The target was the Rof transcriptional antiterminator from Cocleimonas.

Target sequence: MTYNPIQCQLYDYIEIACLRHYKLSIKLLDGSEIQGRAETTRIADKQEFLLISTEVASDINQDITQIRLDKIKSITALDRHAEFSTVEIN

Starting binder: QSAFFKYQLKQFRIYRRAGAVLKFKLELRTQLNARSGSGALATDADVNNLTNQIRAAYIEMADEEEEEELLQ

Predicted starting complex, target first:
Amino acid sequence: MTYNPIQCQLYDYIEIACLRHYKLSIKLLDGSEIQGRAETTRIADKQEFLLISTEVASDINQDITQIRLDKIKSITALDRHAEFSTVEIN
Amino acid sequence: QSAFFKYQLKQFRIYRRAGAVLKFKLELRTQLNARSGSGALATDADVNNLTNQIRAAYIEMADEEEEEELLQ
Repeated sequence: MTYNPIQCQLYDYIEIACLRHYKLSIKLLDGSEIQGRAETTRIADKQEFLLISTEVASDINQDITQIRLDKIKSITALDRHAEFSTVEIN
Repeated sequence: QSAFFKYQLKQFRIYRRAGAVLKFKLELRTQLNARSGSGALATDADVNNLTNQIRAAYIEMADEEEEEELLQ
């Protein structure tokens, strides 16, 4: 399956979220929604991913979820005084 | 691909691995402005379009190196 990179000006917001460790509400193109703190990006299999962390309810451990950037419909920064609110990605 | 483009691919790898693509774009703009024979300044679109091309090329070629980094 061919991956099409998102526009770089929209990638800027992904990078900002990682630098600031924002908690994001992420809407996916399939209609689902996931929340987590932006940790970093990675490239694997010629695809780009955002890595978010979520807290496991049983303790302070964190799960890492990888989200392909081309499957993100929008991100919303949930932190107070965030540099952006909702950004449409795809 | 031009020598300039190949140089920018190498620079992009460094900045992307540091989570600093925003800084890469600032440096790219500076270099585009310096290369302008007419003195015309690079627009946001110039920088963004070229960055899109560089990033797409990097993603296509960087697959195995990124996997190695993630195994730490």

All structures and binding outcomes here were predicted by computation, not measured.

## Mutant 1: K25Y

The K25Y variant was predicted to be far less able to bind than the starting design, which remained the current lead. In binder helix 2, K25 had formed a salt bridge with target D12, whereas tyrosine packed against target Y11 and D12. Binder A20 and V21 lost their backbone hydrogen bonds to target E15, and V21 left target Y11. New contacts from binder L22 and E64 evidently did not compensate for a lost charge pair and a disturbed backbone.

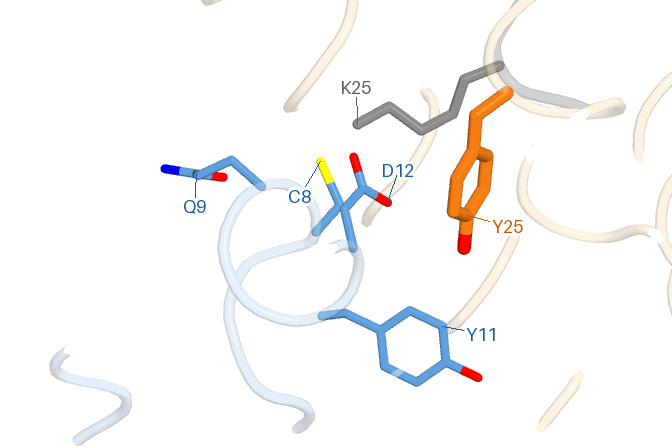
K25Y beside target C8, Q9, Y11 and D12, with the old side chain gray, the new one orange and target residues blue. Only one of the repeated predictions is pictured each time, with dashes for its possible hydrogen bonds; the discussion ignores those that don't recur across predictions.

## Mutant 2: D63Q

On this prediction, D63Q made binding no different, and it was not kept. Binder loop residue D63 had packed on target K46 near the like-charged D45. Glutamine removed that possible repulsion but only grazed either residue, so the effects may have cancelled.

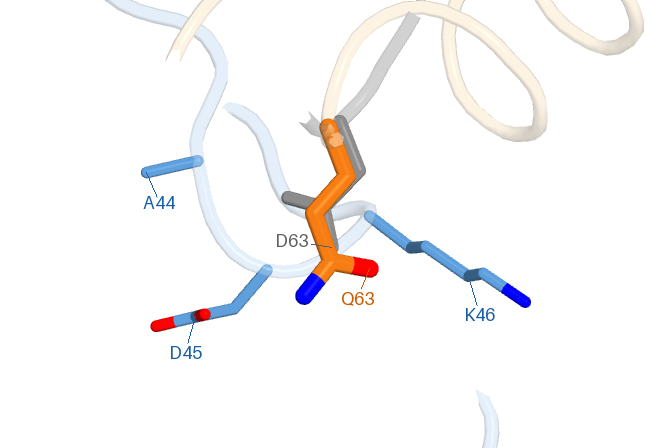
D63Q with target A44, D45 and K46.

## Mutant 3: A62S

The takeaway for A62S was that predicted binding improved, and this mutant became the current lead. Just past binder helix 3, alanine had made no steady target contact, and serine merely brushed target I43 and K46. Such faint contacts did not explain the gain.

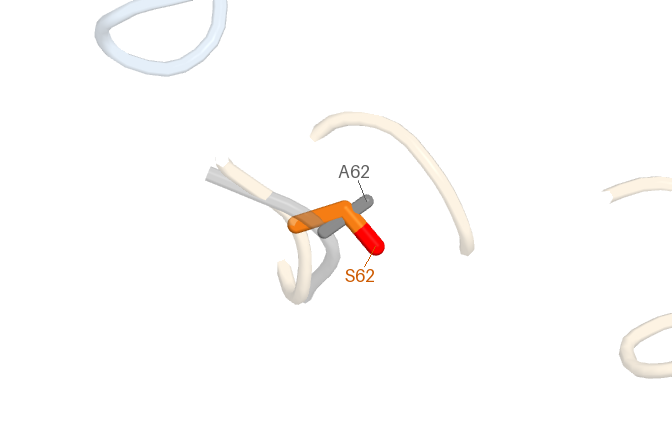
A62S, with no target residue near enough to draw.

## Mutant 4: A20L and N52D

Modelled binding after A20L and N52D improved, and both joined A62S in the current lead. Binder loop position 20 kept its backbone hydrogen bond to target E15. In helix 3, D52 lost the asparagine's hydrogen bond to target Q7 but still packed on target C8 and bonded to its backbone, as suits a carboxylate facing a backbone NH. The contacts showed no clear source of the gain, and neither swap could be credited alone.

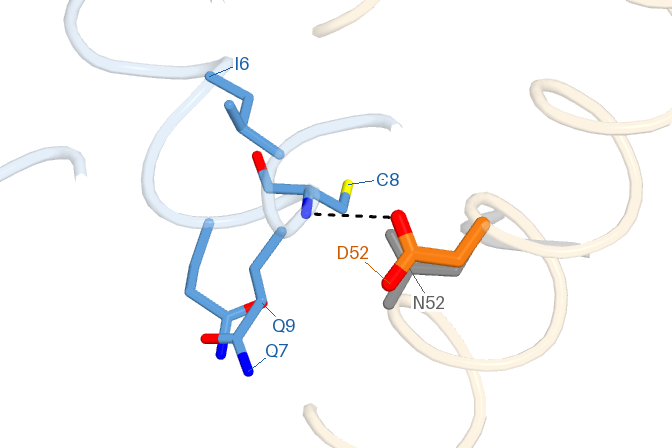
N52D with target I6, Q7, C8 and Q9.

## Mutant 5: Q1S and L22I

The Q1S and L22I variant was expected to bind about as well as the current lead, and was set aside. Binder position 1 had no steady target contact either way. In helix 2, I22 preserved leucine's packing on target D12 and E15 and its backbone bond to E15. It also reached target I16, while binder L20 met target L19, without evident benefit.

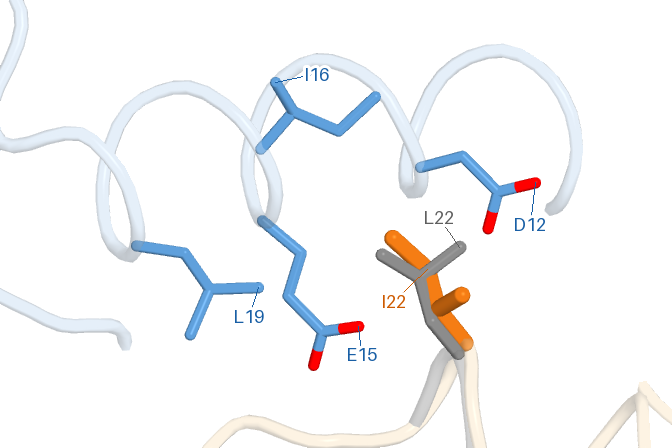
L22I with target D12, E15, I16 and L19.

## Mutant 6: L26E and E60A

Together, L26E and E60A made no real difference to computed binding, and neither was retained. Binder position 26 stayed off the interface. In helix 3, alanine gave up the salt bridge from E60 to target K46, suggesting that this charge pair was dispensable.

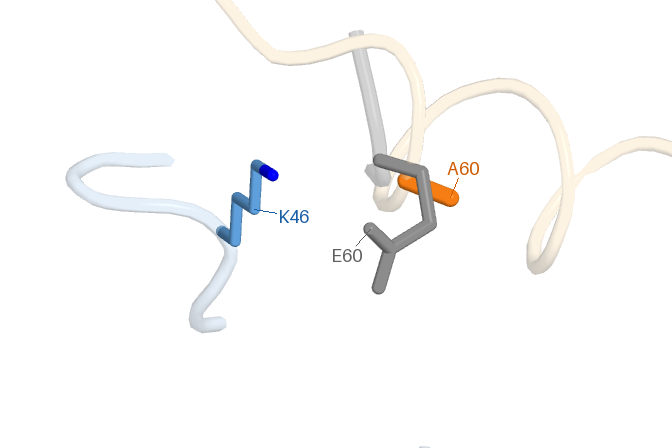
E60A with target K46.

## Mutant 7: G19N and K25V

For G19N and K25V, predicted binding deteriorated sharply, and the current lead stood. The mutant could not be placed reliably on the target, so its contacts were unknown. Binder G19 had sat in a loop skimming target E15 and L19, where asparagine might have been awkward. Valine, like tyrosine earlier, could not replace K25's salt bridge to target D12. Either swap or both could have been responsible.

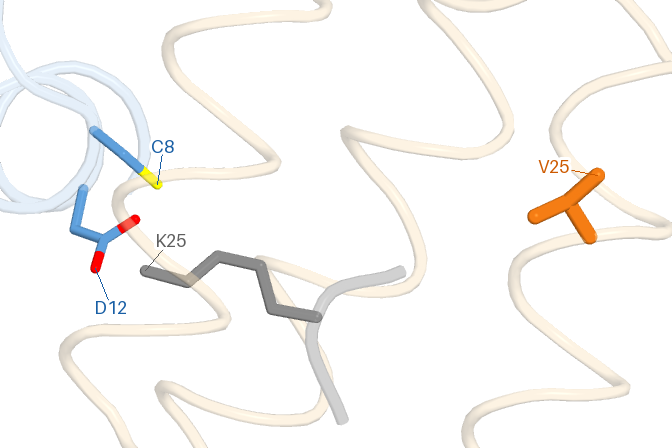
K25V, with the mutant superimposed on the earlier design's pose, beside target C8 and D12.

## Mutant 8: Q31D

Modelled binding after Q31D remained comparable, and the swap was dropped. This position in binder helix 2 had no lasting target contact before or after, which probably explained its tolerance of a negative charge.

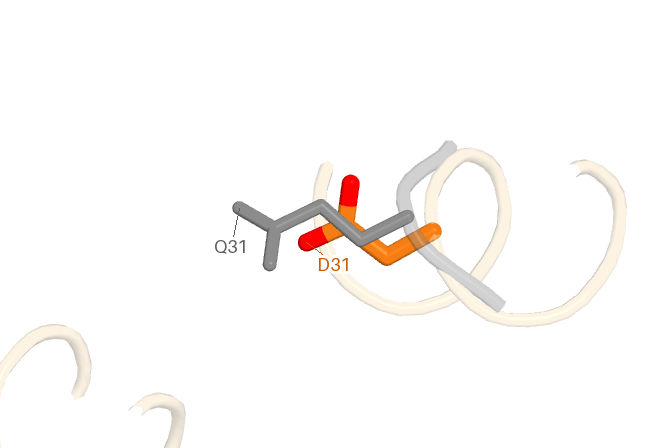
Q31D, with no target residue within drawing range.

## Mutant 9: D63S

The D63S variant was predicted to be just as able to bind, leaving the current lead unchanged. In that lead, binder D63 no longer contacted the target steadily, and serine only grazed target D45 and K46. As with glutamine, removing the charge seemed to matter little.

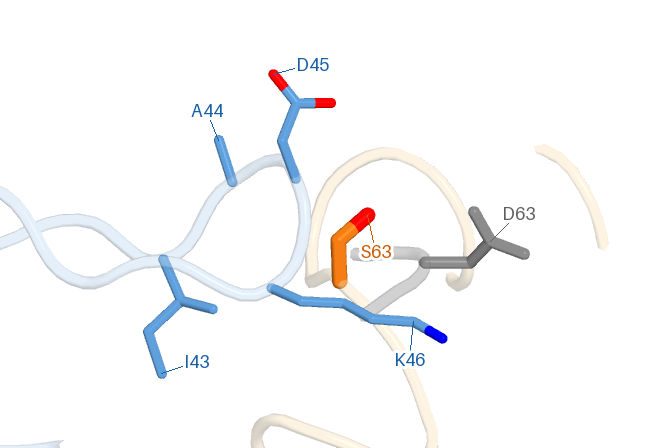
D63S with target I43, A44, D45 and K46.

## Mutant 10: Y58A and D63S

On this prediction, Y58A with D63S made binding weaker, and the pair was discarded. Y58 in binder helix 3 had packed on target I43, which alanine scarcely reached, and position 63 made no steady contact. Binder I59 and S62 gained packing on I43, and S62 also on target A44. Since D63S alone had been neutral, the likely cause was losing the large ring against hydrophobic I43.

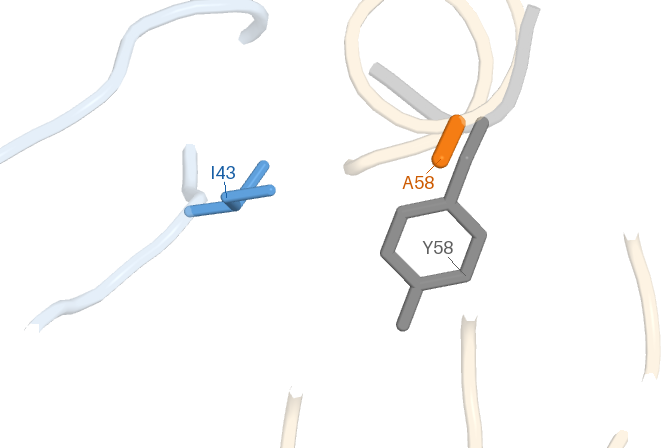
Y58A with target I43.

## Mutant 11: G19I

With G19I, the takeaway was a large deterioration in predicted binding, so it was not adopted. Glycine had only skimmed target E15 and L19, while isoleucine packed on these and target T40. The added contact may have come at the cost of crowding, or of straining a binder loop that needed glycine's backbone freedom. Either would also fit the earlier mutant containing G19N.

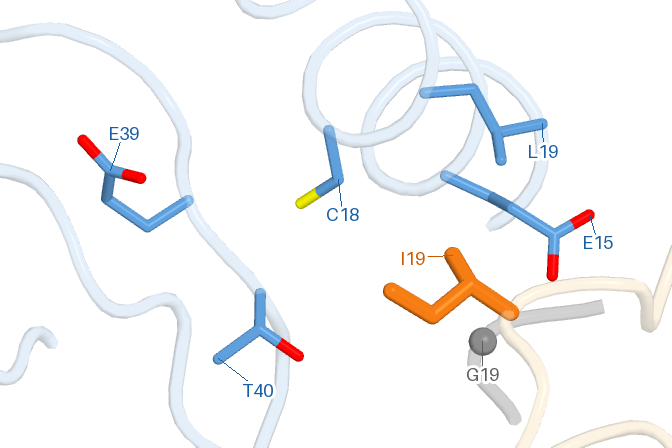
G19I with target E15, C18, L19, E39 and T40.

## Mutant 12: D46E

Computed binding after D46E stayed comparable, and the current lead was kept. The swap preserved the charge at a binder helix 3 position with no steady target contact. Elsewhere, binder E64 gained a hydrogen bond to the backbone of target I43, to no apparent advantage.

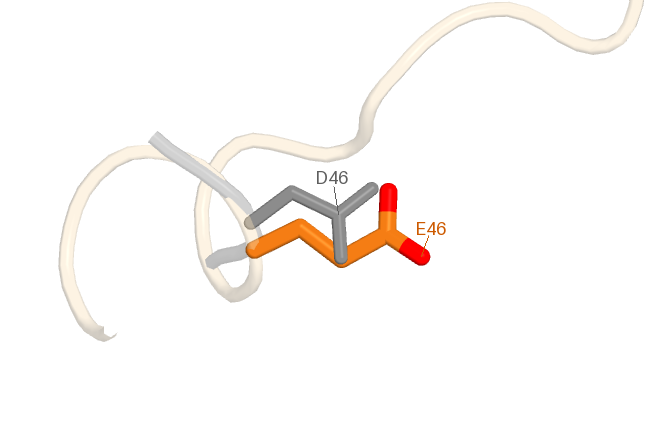
D46E, with no target residue close enough to show.

## Mutant 13: L22I

The variant with L22I alone was expected to bind equally well, and was not carried forward. As in mutant 5, isoleucine kept leucine's contacts with target D12 and E15 and added I16, while binder L20 packed on target L19. The two similarly sized hydrophobic side chains appeared interchangeable here.

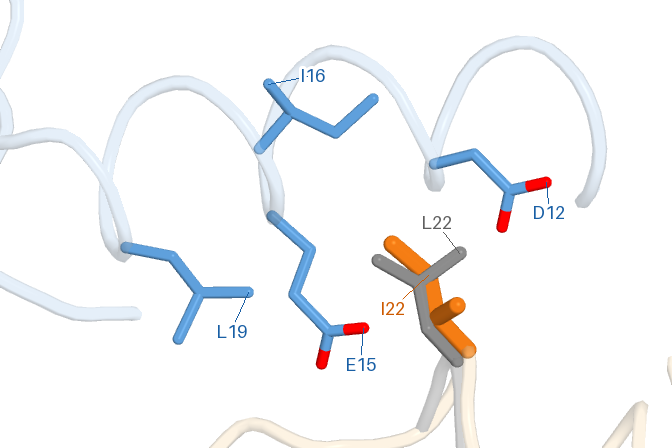
L22I alone, with target D12, E15, I16 and L19.

## Mutant 14: A57Q and D63S

By this prediction, A57Q with D63S left binding essentially unchanged, and neither was kept. Position 57 in binder helix 3 remained off the interface, and S63 only brushed target A44, D45 and K46. Neither swap appeared to alter an important contact.

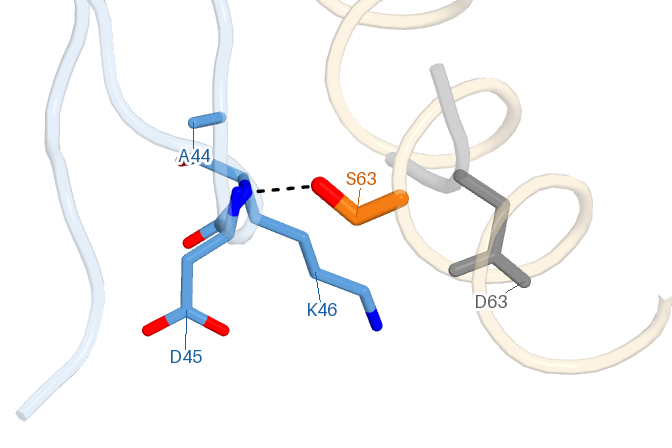
D63S with target A44, D45 and K46.

## Mutant 15: L22N and E64M

For L22N and E64M, predicted binding deteriorated greatly, and the current lead stayed. Binder N22 retained the backbone bond to target E15 but lost leucine's packing on D12 and E15. Binder I59 gained contact with target I43, and loop position 64 had no steady contact either way. The shorter, polar side chain at 22 was the likelier cause, consistent with the tolerance of isoleucine, though it was not tested alone.

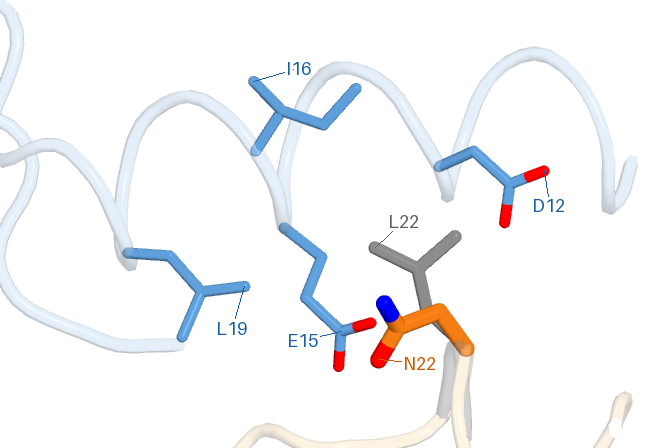
L22N with target D12, E15, I16 and L19.

## Mutant 16: R16Y and D52N

Modelled binding after R16Y and D52N deteriorated, and both were rejected. In binder helix 1, R16 had hydrogen-bonded to target T41 and packed on I43. Tyrosine packed on target Y11 and I43 but lost the T41 bond. The restored N52 regained its bond to target Q7 and kept its C8 contacts. Binder E60 gained a backbone bond to target K46, while L20 lost its own to target E15. Losing arginine's long, hydrogen-bonding side chain may have hurt, but so may reversing part of mutant 4.

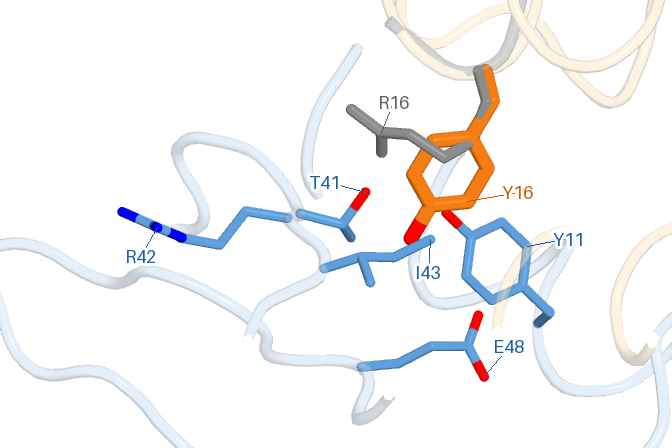
R16Y with target Y11, T41, R42, I43 and E48.

## Overall best design

The best design was mutant 4, carrying A20L, N52D and A62S. It was predicted to bind better than the start, with a confidently modelled interface.

Final binder: QSAFFKYQLKQFRIYRRAGLVLKFKLELRTQLNARSGSGALATDADVNNLTDQIRAAYIEMSDEEEEEELLQ

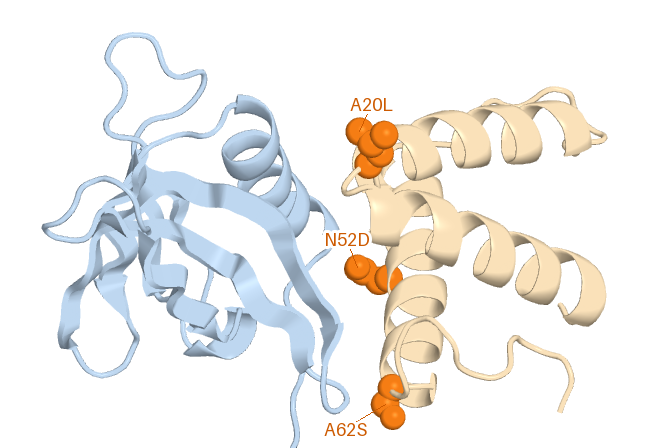
The final complex, with the target pale blue, the binder pale orange and side chains changed from the start as orange spheres.

## What the target wanted

The predictions favored a binder that met the target's acidic helix face with backbone hydrogen bonds from positions 20 to 22 to E15, lysine at 25 against D12, and leucine or isoleucine at 22. Glycine was preferred at binder position 19. Around target I43, they favored the large ring of binder Y58 and possibly R16, which also bonded to target T41.

Binder N48, T51 and D52 covered target C8. Binder V21 and R55 packed on target Y11, with R55 also bonding to the I6 backbone and pairing with E48, while binder I59 lay against target Y3, P5, K46 and E48. Of these binder positions only 52 was varied, and never alone.

The predictions supported keeping S62 and the L20/D52 pair, though the reasons were unclear. Binder positions 1, 26, 31, 46, 57, 60 and 63 tolerated the swaps tried. The changes to avoid were bulk at 19, loss of the positive charge at 25, and probably a short polar residue at 22 or a small one at 58.